The target is mitochondrial flavin prenyltransferase PAD1 from Sordariomycetes.

Target sequence: MARTWSPPSSPAVEMEEDMEAEDEQQQQQHEEEQVSAAATTTVAAGGGPTAALAPRRRRIIVAMTGATGAPLGIATLLALRRLGVETHLVTSRWADRTLRHETDYTPATARALADAAHANADLGSPLASGSFRVDGMVVVPCSMRALAAVARGLGGDLVARAADVVLKERRRLVLVARECPLSLVHLDNMAAASRAGAVVFPPVPAFYARPASVQDLVDHTVGRILDLFDLDAGNFDRWAGFPAR

Starting minibinder sequence: MSEFVEELMEALKELFRIFAGSDIDPEEFEDDAEELMKKSRAAKNDEEIEALVRKLIKKVLKKENIKISESNFNKIVRRLVSQVQFLLVEEKFN

Modelled complex:
């Protein structure tokens, strides 16, 4: 029986955690912007996690394209929000269709999960410029069309342009590329994307984690994606080796 | 046109669920959402769009008797502004 994936049954709890982390990040970002506009004041350094000259809030672009795997895109957004990361969402038109088919989200409710949403046709978006500093980008799911555009430097839409910017700025680009089976063209593009500096991450099941549900597979995949940004999702089992005896 | 207003209403409902823990009925605000889109098309700058969004959010809070922190209020505002801006761009390219 085919069933549309939906997020965990306790969204209020996850929402509360995301709200707390996001609140702290946004206040700190707003205060630093005001100080920068004033043009003279430095915040005295503290010895703790609130370091005074502190780096800005982590900022990650999440792009969703038309491959199967919309649940992975949603779960990535939710995990990044729970960790207090500033998220910028771009969806392709085919992603909107797969989102409606594979999840209980609509394009509008998915955009509500992100701090900002950007139209894929809008090449005037801040995401199109290296001067808008981001810490990385994940294309989840990544279609073979999006893979090819990234691999060949074709900036015809915002997903491809933002990926190109991330690569030229030497920031982490993760392509959660889903296609099965793979043609030689797909494989060549994966190799080219990897040579260009992207991490190609096929979202294959990790049965060694002994998942009890589809949600466990999603959580493990998203957790491993976030590891590539040095973020710990905290909700999946890590391999500890084969048990002794 | 009505498609964009429906998306705005969906976003409004979802944002209040996320940041206020409230399951509002967005159809009670359909006329307000239509007015928001209409006035936003004519707005001179993003500040005008934000003011319109703040007005709508305050109306929802008052009508539904919802209390939230200033931080959560600002998060709803920022995200609804982003949705309006997104929809305005979509109108141009469609």

All structures and outcomes here are computed predictions, not measurements, and real binding may differ.

## Trial 1: E7F

Once E7F is made, the binder is predicted to grip the target far more loosely than the starting design, which remains the incumbent. Binder Glu7, on helix 1, rests against target Ala108 and forms a salt bridge with target Arg111. Phenylalanine keeps the alanine contact but cannot pair with arginine, which likely explains the loss.

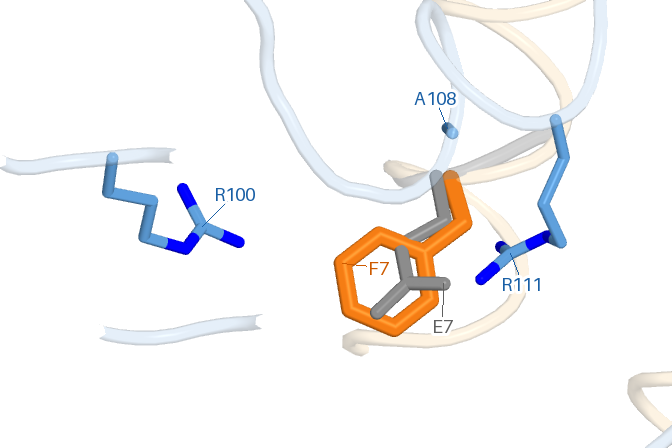
E7F, with the old side chain in gray, the new one in orange, and target Arg100, Ala108 and Arg111 in blue. These views use one predicted model apiece and draw its polar contacts as dashes; the description keeps to bonds found in a majority of the models.

## Trial 2: R79S and L87I

Versus the incumbent, the R79S/L87I variant is expected to be a much weaker binder. On helix 4, binder Arg79 forms a salt bridge with target Asp115 and hydrogen-bonds to the target's Ala114 backbone. Serine loses both, binder Ile87 gives up leucine's faint contact with target Arg111, and the binder moves. R79S looks the likelier cause, but is not tested alone.

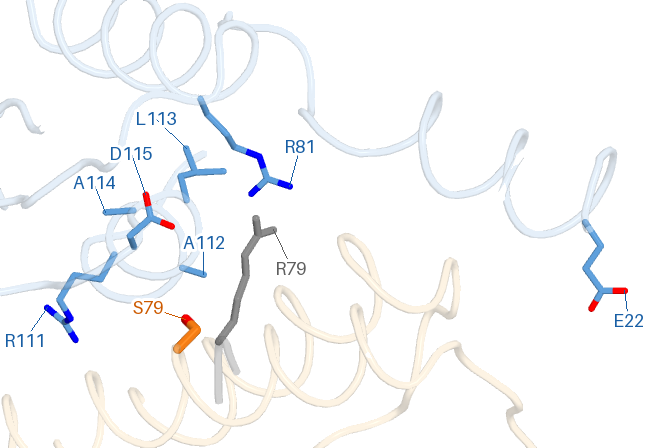
R79S beside target Arg111, Ala112, Ala114 and Asp115.

## Trial 3: L15R and F86V

Variant L15R/F86V, modelled against the target: a large loss in affinity. In the incumbent, binder Leu15 meets target Ala112, while binder Phe86 lies across target Arg111, Ala117, His118 and Ala119. The variant cannot be placed reliably. Adding charge at a nonpolar contact or removing the broad ring could each be responsible.

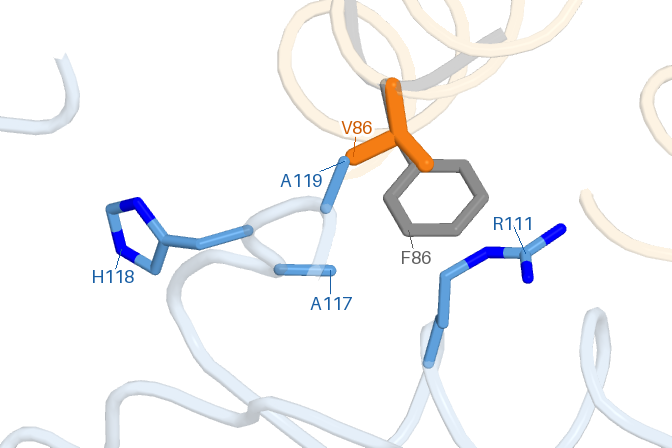
F86V overlaid on the incumbent's pose, with target Arg111, Ala117, His118 and Ala119.

## Trial 4: L15F and F19Y

For the L15F/F19Y variant, predicted affinity falls steeply relative to the incumbent. No dependable binding arrangement emerges. A ring at binder position 15 may crowd target Ala112. Binder Phe19 has no consistent target partner, so its added hydroxyl might instead disturb the binder's own packing.

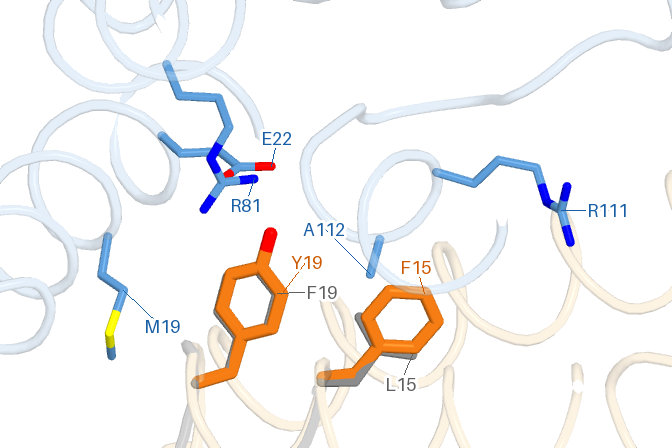
L15F and F19Y overlaid on the incumbent's pose, near target Arg81, Arg111 and Ala112.

## Trial 5: L15V and R17F

The modelled interaction between the target and the L15V/R17F variant suffers badly. Valine shortens the binder side chain that reaches target Ala112 and suits a helix less well. Phenylalanine replaces binder Arg17, which only grazes target Pro11. The variant's placement is uncertain, and neither mutation can be singled out.

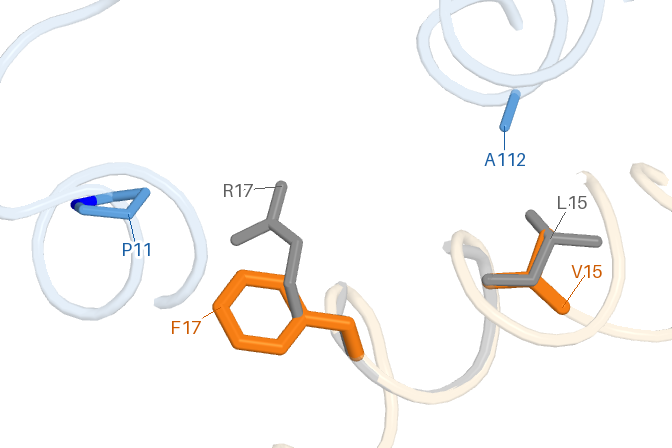
L15V and R17F overlaid on the incumbent's pose, with target Pro11 and Ala112.

## Trial 6: E14D

Once E14D is made, the binder is expected to hold the target far more loosely than the incumbent does. Binder Glu14 lies against target Thr109 and Ala112. The shorter aspartate hydrogen-bonds to Thr109 and meets target Met15, but leaves Ala112, and binder Glu7 comes off target Ala108. New contacts elsewhere, including a hydrogen bond from binder Lys75 to target Gln26, do not compensate. Nonpolar reach may matter more here than hydrogen bonding.

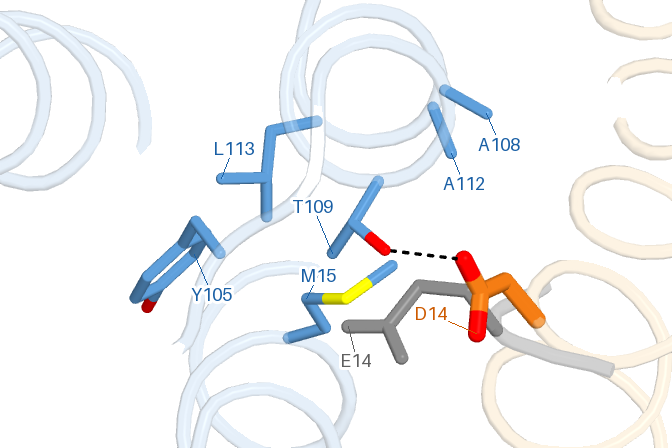
E14D among target Met15, Tyr105, Thr109 and Ala112.

## Trial 7: R79E

Versus the incumbent, the R79E variant is predicted to be much the weaker binder. It has no trustworthy docked position. In the incumbent's arrangement, this charge reversal would turn the salt bridge with target Asp115 into repulsion, plausibly outweighing any attraction to nearby target Arg81.

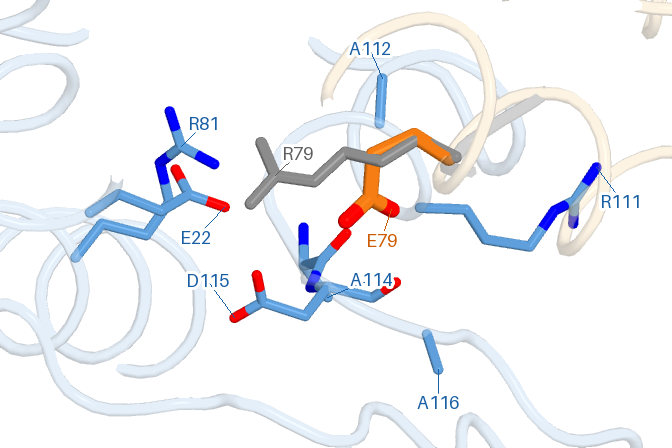
R79E overlaid on the incumbent's pose, near target Arg81, Ala114 and Asp115.

## Trial 8: I18N

Variant I18N, computed against the target: a large drop in affinity. Binder Ile18 only brushes target Arg81, Ala112 and Leu113, yet with asparagine the complex becomes uncertain. Such light contacts hardly explain the size of the loss, though a polar amide may suit this partly hydrophobic spot poorly.

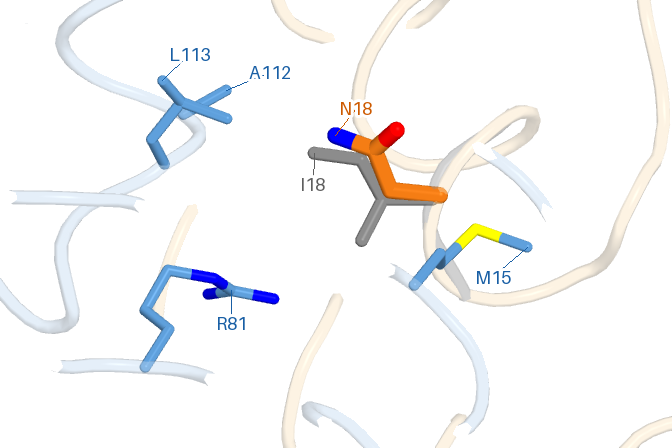
I18N overlaid on the incumbent's pose, with target Met15, Arg81, Ala112 and Leu113.

## Trial 9: F19P and E90F

For the F19P/E90F variant, expected affinity falls far below the incumbent's. The binder docks differently, with neither new residue engaging the target, and the light contact from binder Glu90 to target Ala119 disappears. Proline may distort helix 1, although its effect cannot be separated from that of E90F.

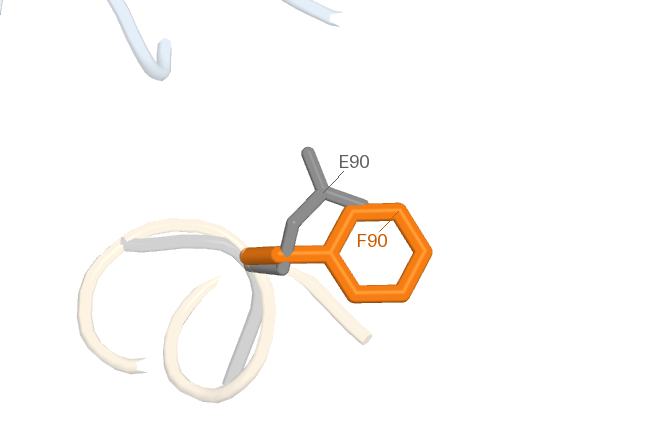
E90F, with the incumbent overlaid on the variant's pose and no target residue near enough to draw.

## Trial 10: F19Y and E90A

The predicted interaction between the target and the F19Y/E90A variant suffers severely. The binder adopts another arrangement, in which its Tyr19 hydrogen-bonds to target Ser213 and Asp216, and its position 90 skims target Thr109 instead of Ala119. The new bonds apparently cannot replace the original interface.

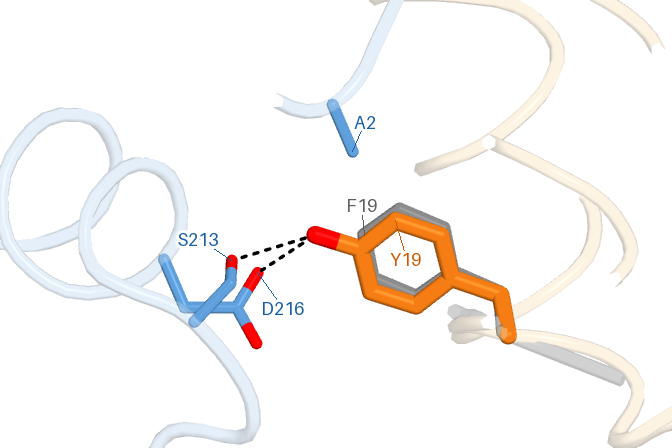
F19Y near target Ser213 and Asp216, with the incumbent overlaid on the variant's pose.

## Trial 11: E10Q and R78H

Once E10Q and R78H are made, the binder is predicted to grip about as tightly as the incumbent, and neither is kept. Although the binder moves, its Gln10 preserves glutamate's hydrogen bond to target Thr106, suggesting that this bond needs no charge. Replacing binder Arg78 with histidine removes a positive charge near target Arg57, without evident net benefit.

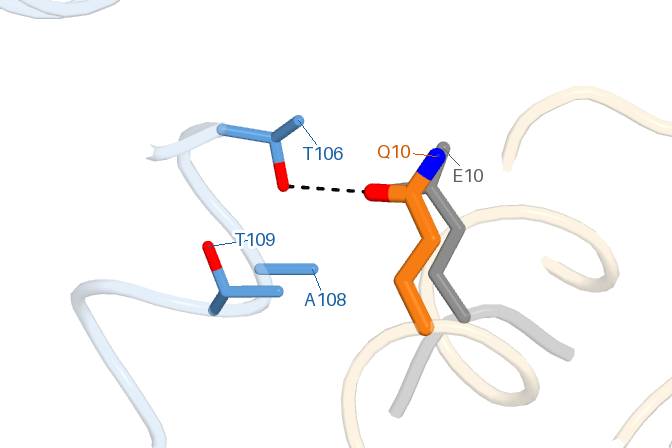
E10Q beside target Thr106, Ala108 and Thr109.

## Trial 12: R79M

Versus the incumbent, the R79M variant is modelled as the weaker binder. Methionine still leans on target Asp115 but loses the salt bridge and the hydrogen bond to target Ala114. The penalty is smaller than with glutamate, suggesting that a long neutral chain fills part of arginine's role.

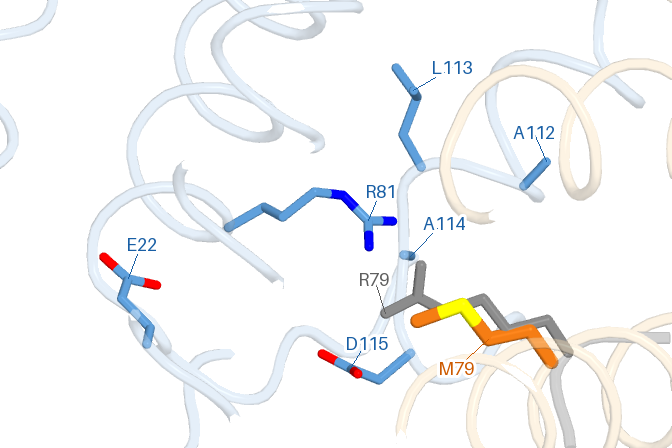
R79M beside target Arg81, Ala114 and Asp115.

## Trial 13: N72M

Variant N72M, modelled against the target: a large loss in affinity. Binder Asn72, on helix 4, makes no lasting contact with the target, yet with methionine the binder cannot be positioned with confidence. The contacts do not explain this result.

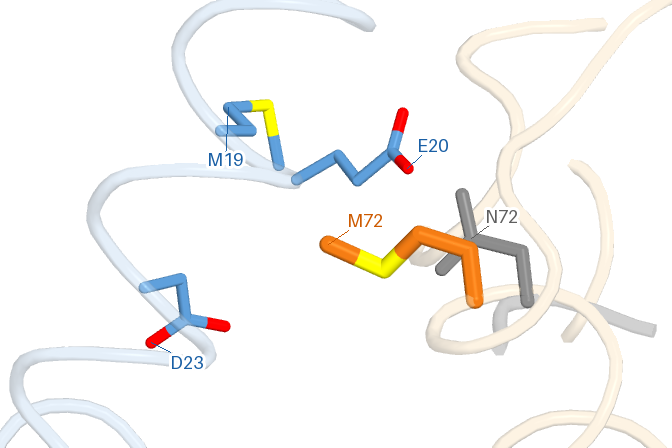
N72M near target Met19, Glu20 and Asp23.

## Trial 14: N72V

For the N72V variant, computed affinity falls relative to the incumbent. Valine also finds no target partner, and the binder settles somewhat differently. Since both hydrophobic replacements lose, asparagine may support the binder's local structure.

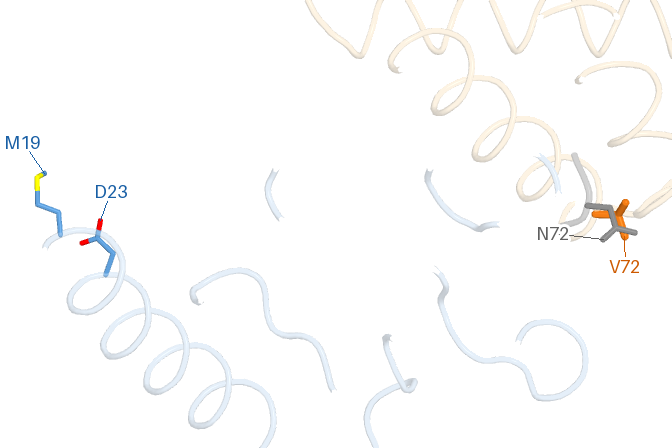
N72V near target Met19 and Asp23.

## Trial 15: K75L and R78K

The predicted interaction between the target and the K75L/R78K variant is essentially unaffected, so the starting design remains the incumbent. Binder Leu75 loses lysine's salt bridge to target Asp23, while binder Lys78 avoids arginine's close approach to target Arg57. Either both changes matter little or they offset each other.

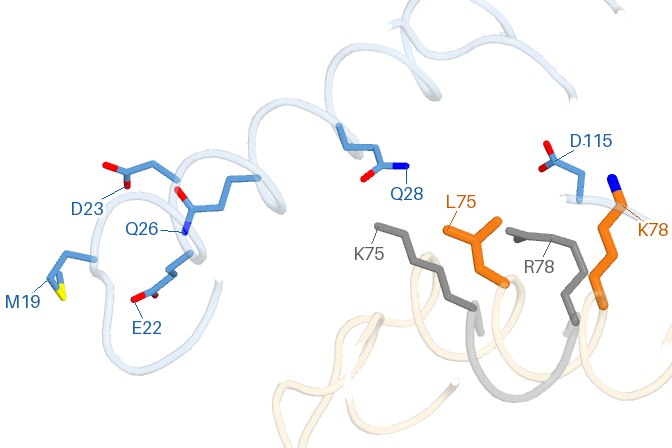
K75L and R78K with target Glu22, Asp23, Gln26 and Asp115.

## Trial 16: E14F

Once E14F is made, the binder is predicted to grip the target more tightly, and this variant becomes the incumbent. Binder Phe14 retains glutamate's contacts with target Thr109 and Ala112 and extends to target Tyr105 and Leu113. A ring probably covers this largely nonpolar patch better than an acid, consistent with the loss from the shorter aspartate.

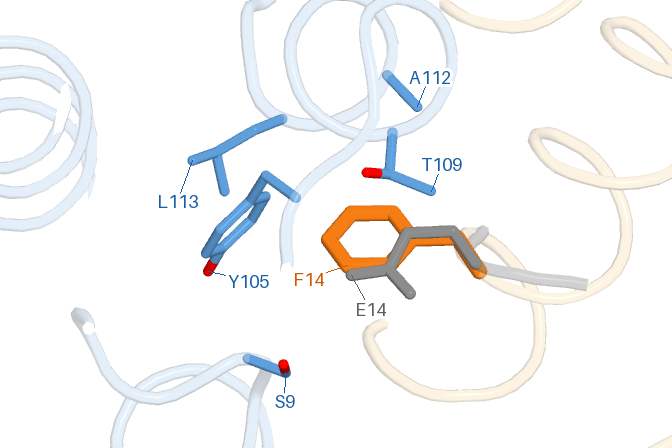
E14F among target Tyr105, Thr109, Ala112 and Leu113.

## Trial 17: Q85K and F86Y

Versus the incumbent carrying E14F, the Q85K/F86Y variant is expected to be the stronger binder, and both mutations are kept. Binder Tyr86 covers target Arg111, Ala117, His118 and Ala119, as phenylalanine does, while binder position 85 has no regular partner before or after. The binder's seating changes, but the contacts at these positions neither explain the gain nor assign it to one mutation.

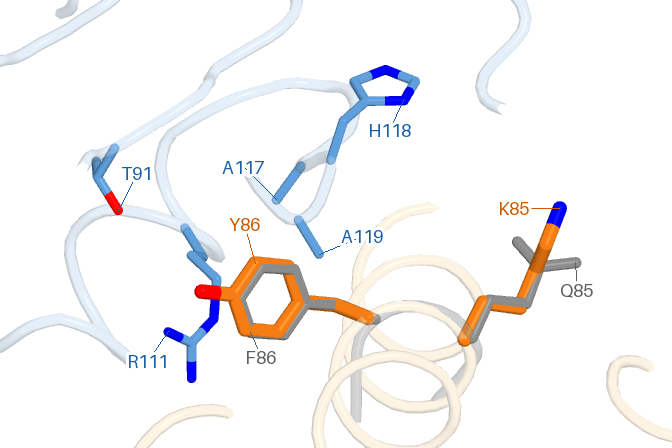
Q85K and F86Y with target Thr91, Arg111, Ala117, His118 and Ala119.

## The resulting design

The best design overall carries E14F, Q85K and F86Y, and its interface is predicted with confidence.

Final sequence: MSEFVEELMEALKFLFRIFAGSDIDPEEFEDDAEELMKKSRAAKNDEEIEALVRKLIKKVLKKENIKISESNFNKIVRRLVSQVKYLLVEEKFN

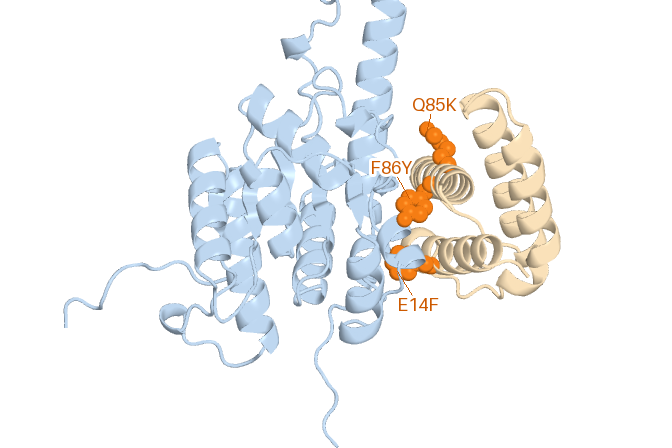
The whole final complex, with the target in pale blue, the binder in pale orange, and the E14F, Q85K and F86Y side chains as orange spheres.

## What this target wants

On binder helix 1, the predictions favor an acid at position 7 for target Arg111, a hydrogen-bonding group at 10 for target Thr106, and an aromatic ring at 14 for the target patch of Tyr105, Thr109, Ala112 and Leu113. Hydrophobic Ile18 is worth retaining in the binder, as are probably Leu15 and Phe19, which change only in paired mutations.

On binder helix 4, they favor arginine at 79 for target Ala114 and Asp115, and a ring at 86, with the best result from Tyr86 alongside Lys85. Binder Ser82 and Gln83 hydrogen-bond to the target's Ala117 backbone and Arg111, respectively, while binder Val89 and Phe93 cover target Ala119 and Ala121, though none of these is varied. Binder positions 75 and 78 appear more tolerant.

The predictions argue against removing the binder's salt bridges at 7 and 79, or placing a short acid at 14, a polar amide at 18 or a hydrophobic side chain at 72.